Q: The target is zebrafish gamma-crystallin N-A: MSQYSGKIVFFEGKCFTGRRLEVFGDCDNFQDRGFMNRVNSIRVESGAWVCFDHPDFKGQQYMLEKGEYPDFQRWNGHNDHMGSCKPIKMHGEQYRMELFEGQNFTGQCVELCDDCPFLQSTGFSKNCLNSIKVYGDGAWAMYEEPNYRGRMYIVERGNYCAFTEWQSENPNIQSIRRVVNYF

The starting minibinder, of 90 residues, is: GGEMLERLKQRIIRALRRRYRDEPDIRVEVEGEIQELDGIEYYVFLIHIIRTNPDGTEEVRQVAFVIPRLPGEEAARVLERILERYLASQ

Backbone model:
Amino acid sequence: MSQYSGKIVFFEGKCFTGRRLEVFGDCDNFQDRGFMNRVNSIRVESGAWVCFDHPDFKGQQYMLEKGEYPDFQRWNGHNDHMGSCKPIKMHGEQYRMELFEGQNFTGQCVELCDDCPFLQSTGFSKNCLNSIKVYGDGAWAMYEEPNYRGRMYIVERGNYCAFTEWQSENPNIQSIRRVVNYF
Amino acid sequence: GGEMLERLKQRIIRALRRRYRDEPDIRVEVEGEIQELDGIEYYVFLIHIIRTNPDGTEEVRQVAFVIPRLPGEEAARVLERILERYLASQ
């Protein structure tokens, strides 16, 4: 048996009420499974997940770690729309990334192996993270505000030559942390 | 606070010099300071790992460690976990 996915349960109603959708791996369209695109609570039984407010892994991203989310404010959502999800598959303990000021891995570069609550402490100016390289087998969450607040983007092993590669509209990352709560 | 900052800095220097002891073209330089964000103080270390090429030019890798200024020995324990993770990734 494969151990590459966890279990996440989506509920139409708040506080884990109403119809439910159980997901064990990638789900590119909740409606294909007979579920409306309205989610008002979530229970993550195992794994860590990225959820998207549109089908096909598009739109705003929300990280869901093990635990209970009785309303959408608990995952920092603005509404009850959610249409796709996938597990964060890089759940290893090896965390290393390179942050670049310029696109295509140019300009000032800083390496991280652990959480950074304030990216400017590393010498980067605001609005200056334009490419990254992610190494190892651990995943990261990148945030537009210090202390892991604001809009969030999940990145896994690979090279991201521009901020659009992590689905952002701007280079405004100000904090970055490891994804560690899978269990 | 300046004693713990210097202690953590020297610990980083020792760990990285040991890691690169068999690479004579690499040297390590570490700068540390205390910075504050939202009422919480942090030890911030900027690490330069510098390789001198045969033609005399230098290639610099810059690494950042950011550690909350925790009481007692807790900051040192956090550093040890960061070092273990960093060294395993090299």

Where do they meet?

A: The binder's third strand pairs with the target backbone at Glu111. Its sheet covers target Pro117, Phe118, Ser121 and Thr122, while its second helix lies against target Cys113 and Asp114. All structures and binding effects here are predicted, not measured. Each design is compared with the parent sequence, meaning the best so far, and its edits carry forward only if it is superior.

Q: What does Ile82→Leu do? That helix residue rests against target Asp114.

A: It is computed to be neutral. Leucine also reaches target Cys113, but binder Arg85 loses its packing on target Tyr95 and Arg178, so gains and losses may cancel.

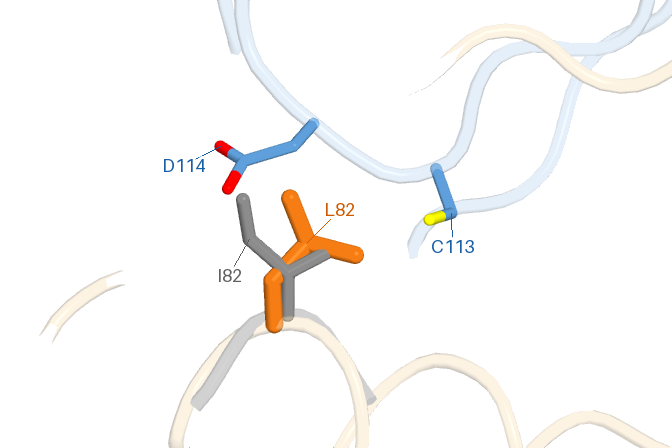
Ile82→Leu by target Cys113 and Asp114, with the old side chain gray, the new one orange and target residues blue. Only one of the repeated predictions is pictured each time, with dashes for its possible hydrogen bonds; the description keeps to bonds found in a majority of the models.

Q: And Gln90→Leu, at the terminal residue that hydrogen-bonds to target Glu111?

A: The design is level with the parent sequence by the score. Leucine finds no lasting partner, which suggests that this terminal hydrogen bond contributes little.

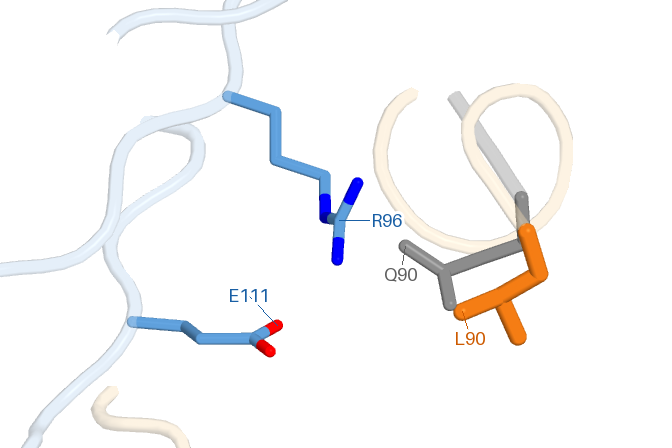
Gln90→Leu with target Arg96 and Glu111.

Q: Helix residue Arg85 forms a salt bridge with target Asp114 and touches target Tyr95 and Arg178. What about Arg85→Trp with Gln90→Trp?

A: The pair is computed to be strongly unfavorable, and the binder cannot be placed reliably. Losing the salt bridge is a plausible cause, though the bulk of either tryptophan could also matter.

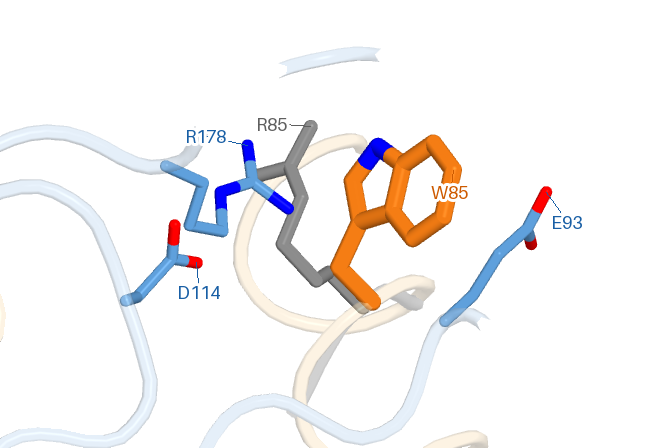
Arg85→Trp in an overlay, with target Glu93, Asp114 and Arg178.

Q: In the sheet, Leu46 and Ala64 both touch target Thr122, and Ala64 pairs its backbone with target Glu111. How do Leu46→Thr and Ala64→Glu fare?

A: About the same by the score, but the binder sits differently. Glu64 forms a salt bridge with target Arg177 and hydrogen-bonds to target Tyr143 and Asn181, while Thr46 grazes target Met152. The tie therefore does not show that the original site accepts glutamate.

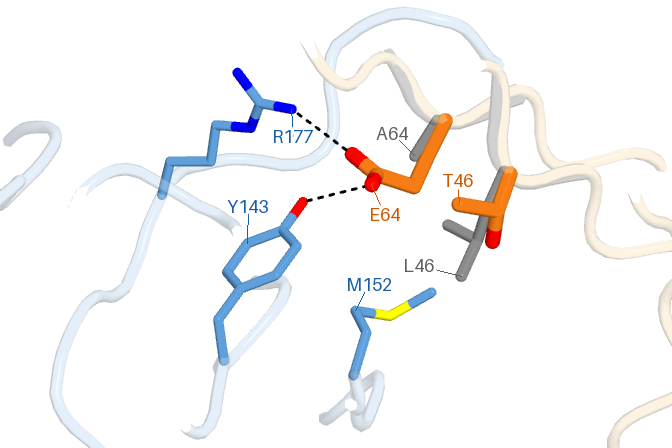
Ala64→Glu and Leu46→Thr in an overlay, with target Tyr143, Met152 and Arg177.

Q: Suppose Ala64→Lys comes with Leu37→Val, shortening the first-strand residue that lies on target Phe118 and Pro146?

A: That design is inferior by the score, with no dependable arrangement of the complex. A long, charged side chain may fit poorly where alanine faces target Thr122, but neither edit is isolated.

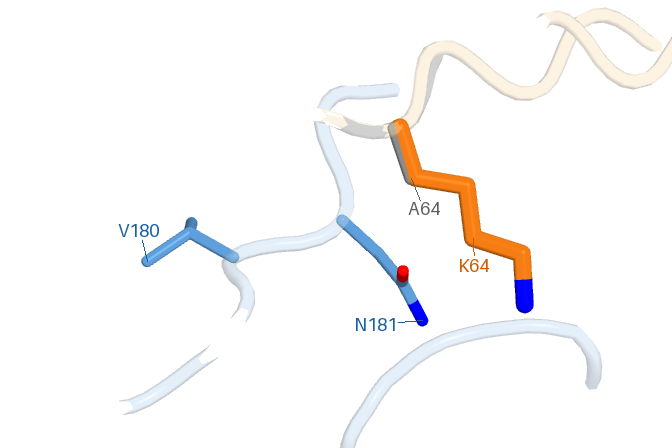
Ala64→Lys in an overlay, with target Val180 and Asn181.

Q: Second-strand Val44 touches target Ser121. What follows from Val44→Gln together with Arg85→Ile?

A: They are computed to be very unfavorable, and the binder's position becomes uncertain. Isoleucine cannot replace arginine's charge beside target Asp114, and a polar glutamine may also disturb the sheet's packing.

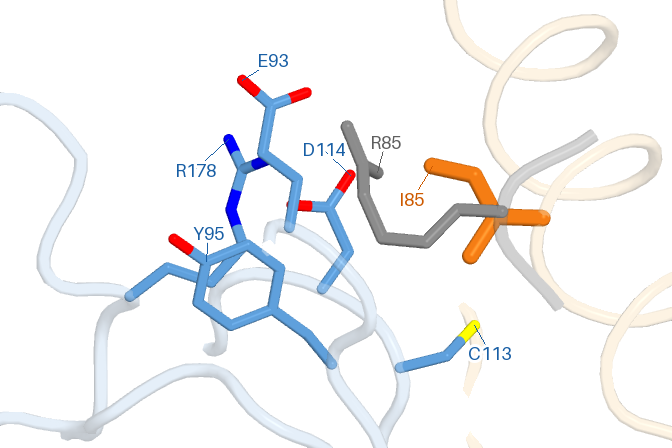
Arg85→Ile with target Tyr95, Asp114 and Arg178.

Q: Third-strand Gln62 touches target Val110, and helix residue Tyr86 touches target Cys113. What about Gln62→Arg, Ile82→Leu and Tyr86→Phe?

A: The score is essentially unchanged. Arg62 keeps the backbone bond to target Glu111 and trades Val110 for a hydrogen bond to target Gln108. Leu82 and Phe86 both meet Cys113, so the tyrosine hydroxyl seems dispensable in this combination.

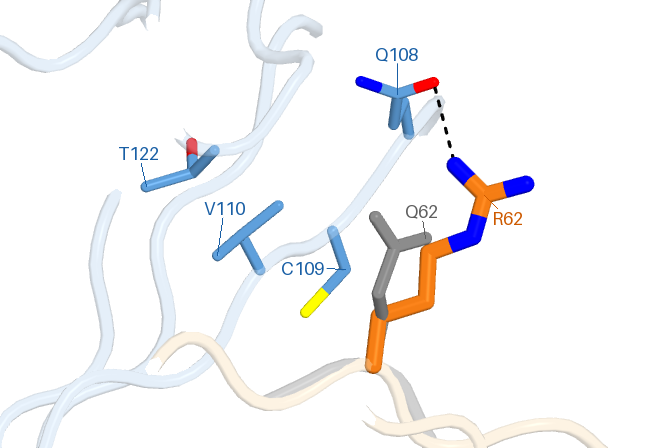
Gln62→Arg with target Gln108, Cys109 and Val110.

Q: First-strand Gly32 has no stable target contact. What if Gly32→Ala joins Leu37→Asn and Ala64→Leu, at the positions facing target Phe118 and Thr122?

A: This design is far inferior by the score. No trustworthy placement emerges, so the contacts cannot say which edit is responsible.

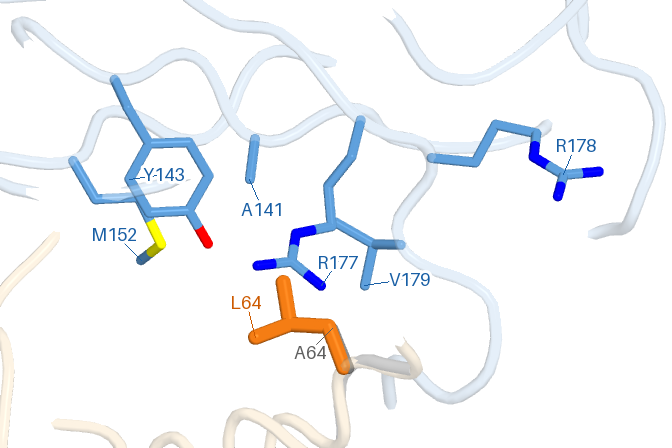
Ala64→Leu in an overlay, with target Tyr143, Met152 and Arg177.

Q: And Gln62→Lys with Tyr86→Trp, at the residues lying on target Val110 and Cys113?

A: The pair is computed to be favorable, and both edits enter the parent sequence. Lys62 keeps Val110 and the backbone bond to target Glu111, while Trp86 stays on Cys113. These unchanged contacts do not explain the gain. A broader ring or extra positive charge near an acidic stretch might help.

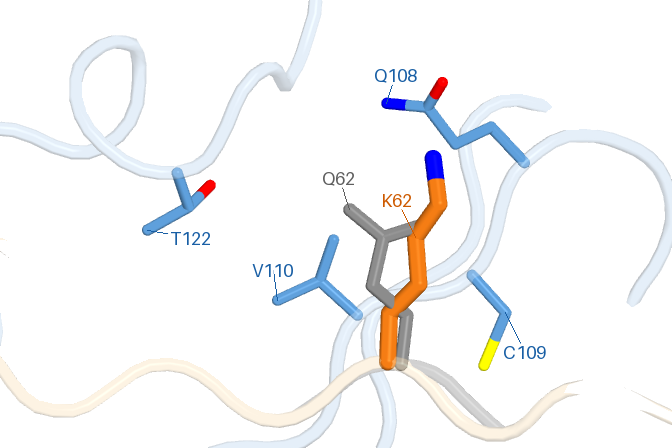
Gln62→Lys with target Gln108, Val110 and Thr122.

Q: What does Ile82→Lys do, where isoleucine lies against target Asp114?

A: It is computed to make no real difference, so isoleucine stays. Lysine adds a salt bridge to Asp114, but the cost of stripping water from the charges may offset it.

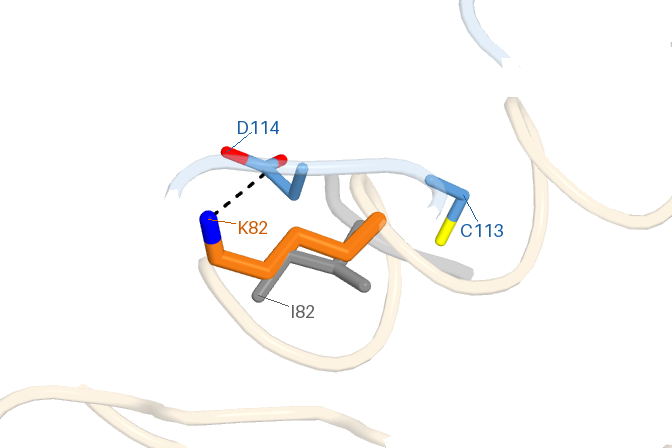
Ile82→Lys with target Cys113 and Asp114.

Q: Third-strand Val66 sits on target Pro117. How does Val66→Tyr do alongside Ala64→Lys?

A: It is heavily inferior by the score, with no well-defined complex. Both edits enlarge side chains on the pairing strand, and one adds charge, which may keep the backbones apart.

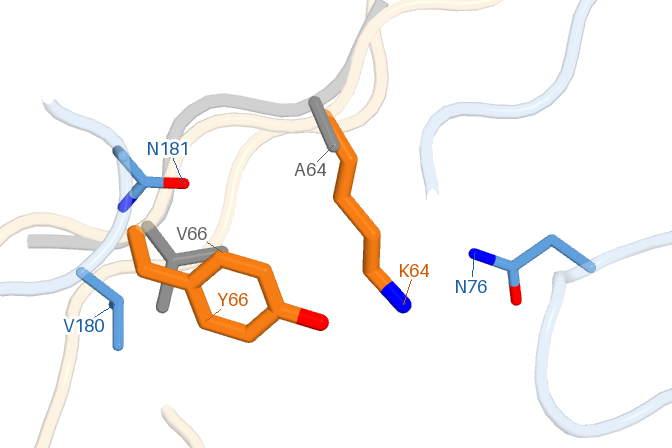
Val66→Tyr and Ala64→Lys in an overlay, with target Asn76, Val180 and Asn181.

Q: Loop residue Asp38 hydrogen-bonds to target Asn147, and helix residue Ser89 touches target Arg96. What about Asp38→Leu and Ser89→Trp?

A: Together they are computed to be strongly unfavorable, leaving the placement unresolved. Both put hydrophobic groups opposite polar target residues, a possible mismatch at either position.

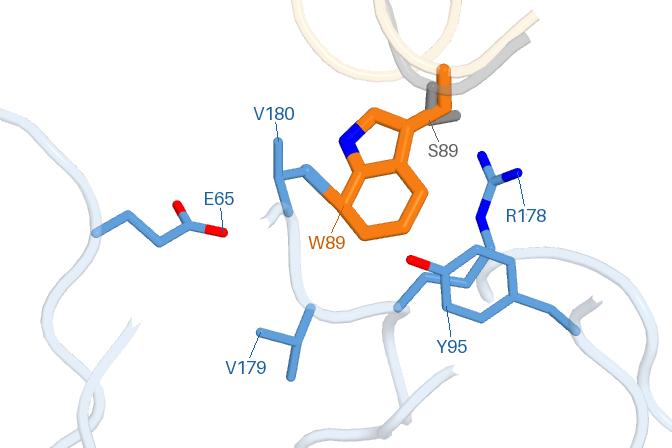
Ser89→Trp in an overlay, with target Tyr95, Arg178 and Val180.

Q: Third-strand Ile67 makes no lasting target contact. What happens when Ile67→Phe accompanies Leu37→Asn and Ala64→Leu?

A: The design is superior by the score and becomes the parent sequence. Leu64 keeps the backbone bond to target Glu111 and reaches target Leu112 and Ser121 as well as Thr122, apparently filling space that alanine leaves open. Asn37 stays on target Phe118 and hydrogen-bonds to target Asn147. Phe67 still has no steady partner on the target.

The same edits at 37 and 64 are far inferior alongside Gly32→Ala, so context matters. The difference could lie at position 32, at 67, or in the inherited Lys62 and Trp86.

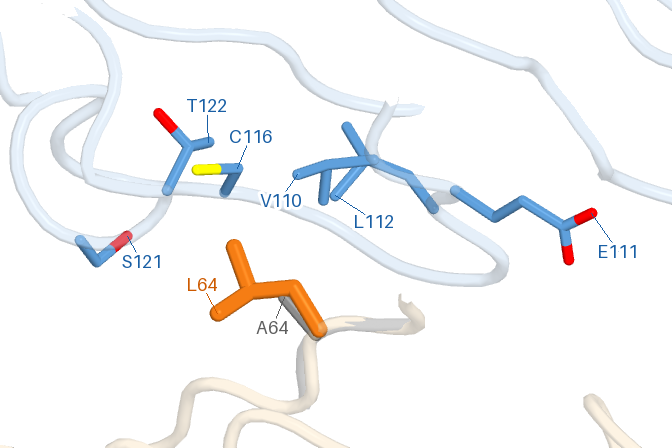
Ala64→Leu with target Glu111, Leu112, Ser121 and Thr122.

Q: First-strand Gln35 now touches target Phe118, while Lys62 and Trp86 lie on target Val110 and Cys113. What of Gln35→Ala, Lys62→Glu and Trp86→Tyr?

A: That set is computed to be very unfavorable. The binder shifts, with Glu62 meeting target Tyr148 and Arg177, and the other two residues only brushing the target. A negative charge may be unwelcome near target Glu111, though the smaller side chains at 35 and 86 could contribute.

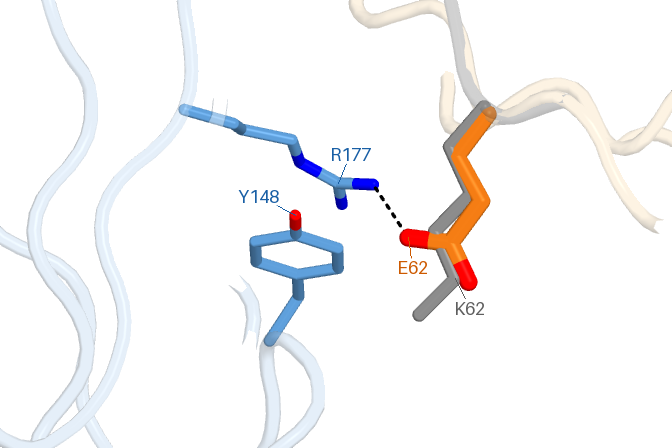
Lys62→Glu in an overlay, with target Tyr148 and Arg177.

Q: In this parent sequence, Ile82 only skims target Cys113 and Asp114. How does Ile82→Lys fare here?

A: It is computed to be favorable and is carried forward. Lysine forms a salt bridge with Asp114, and binder Leu46 gains contact with target Val110. The same bridge brings no gain in the earlier design; perhaps isoleucine now has less packing to give up.

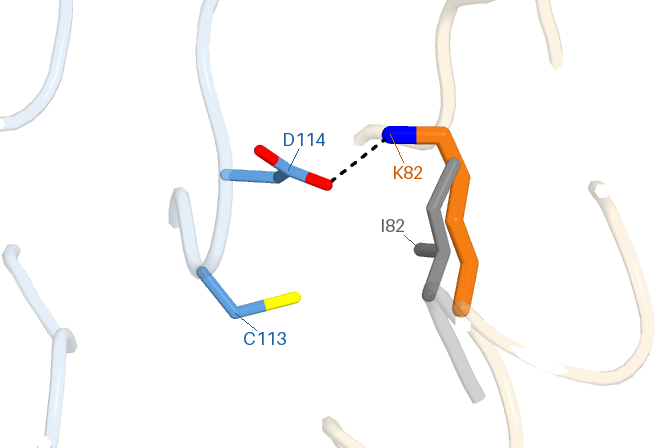
Ile82→Lys beside target Cys113 and Asp114.

Q: Asn37 contacts target Phe118 and Asn147, whereas second-strand Ile49 has no regular target partner. What about Asn37→Val with Ile49→Val?

A: The result is inferior by the score. Val37 lies on target Phe118 and Pro146, but its side chain cannot hydrogen-bond to Asn147, and binder Asp38 loses a salt bridge to target Arg149. These losses may outweigh new contacts, including binder Tyr42's bond to Asn147, although Val49 could also affect the fold.

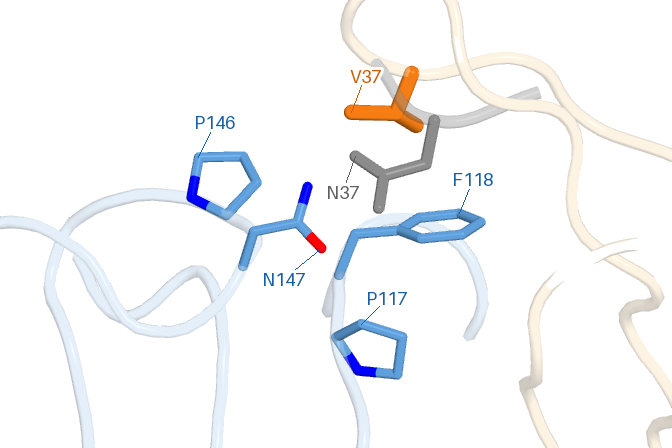
Asn37→Val with target Phe118, Pro146 and Asn147.

Q: Third-strand Arg61 forms a salt bridge with target Glu111 but sits near the like charge of target Arg96. What if Arg61→Ile joins Gln35→Glu and Asn37→Ile, both beside target Phe118?

A: The combination is computed to be strongly unfavorable, without a reliable docking position. It removes the side chains behind a salt bridge and the hydrogen bond to target Asn147, and adds charge beside an aromatic ring. Any of these could matter.

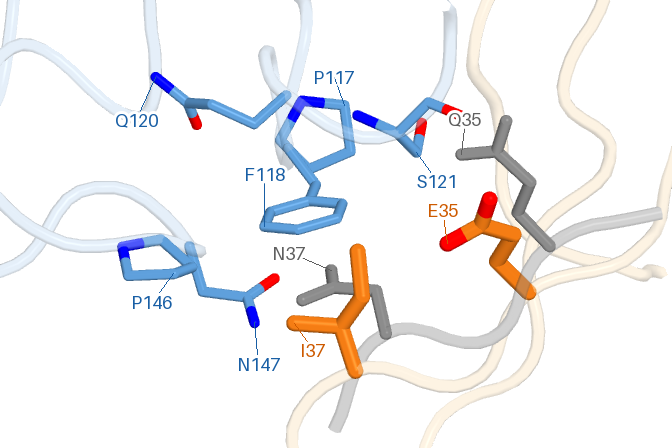
Asn37→Ile and Gln35→Glu with target Phe118, Ser121 and Asn147.

Q: And Gln35→Ala, Lys62→Glu and Lys82→Ile, whose present partners include target Phe118, Val110 and Asp114, respectively?

A: This is far inferior by the score, and where the binder sits is unclear. Reverting Lys82 gives up a favorable edit. The other two recur from another very unfavorable design, which casts suspicion on them without separating them.

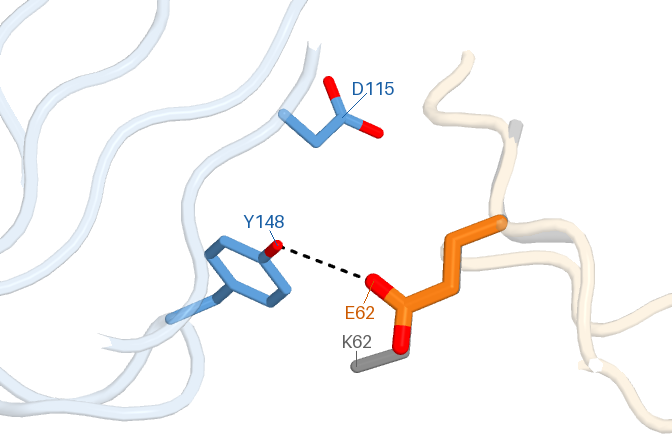
Lys62→Glu in an overlay, with target Asp115 and Tyr148.

Q: Which design is best overall?

A: The one carrying Leu37→Asn, Gln62→Lys, Ala64→Leu, Ile67→Phe, Ile82→Lys and Tyr86→Trp. It is far superior to the start by the score, with a confidently predicted interface. Its sequence is: GGEMLERLKQRIIRALRRRYRDEPDIRVEVEGEIQENDGIEYYVFLIHIIRTNPDGTEEVRKVLFVFPRLPGEEAARVLERKLERWLASQ

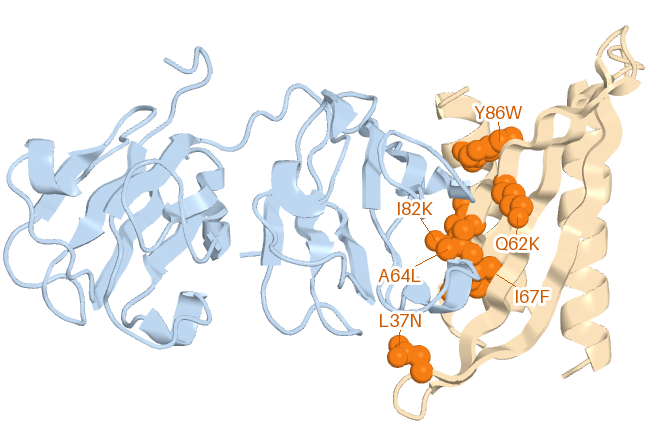
The final complex, with the target pale blue, the binder pale orange and side chains that differ from the start as orange spheres.

Q: What does this target want from a binder?

A: The predictions favor a strand that pairs with target Glu111 through binder positions 62 and 64, with Arg61 supplying a salt bridge. Around it they favor hydrophobic packing: Leu64 against target Leu112, Ser121 and Thr122, Tyr42 and Val66 over target Pro117 and Phe118, and aromatic residues at 65 and 86 on target Cys113.

At the edges they favor polar partners, with Lys82 and Arg85 opposite target Asp114, and Asn37 and Asp38 opposite target Asn147 and Arg149. They disfavor combinations that put lysine at 64 or glutamate at 62, or that replace Asp38, Arg61 or Arg85 with hydrophobic residues. Most of these preferences are inferred from grouped edits, and the same edit can fare differently in another parent sequence.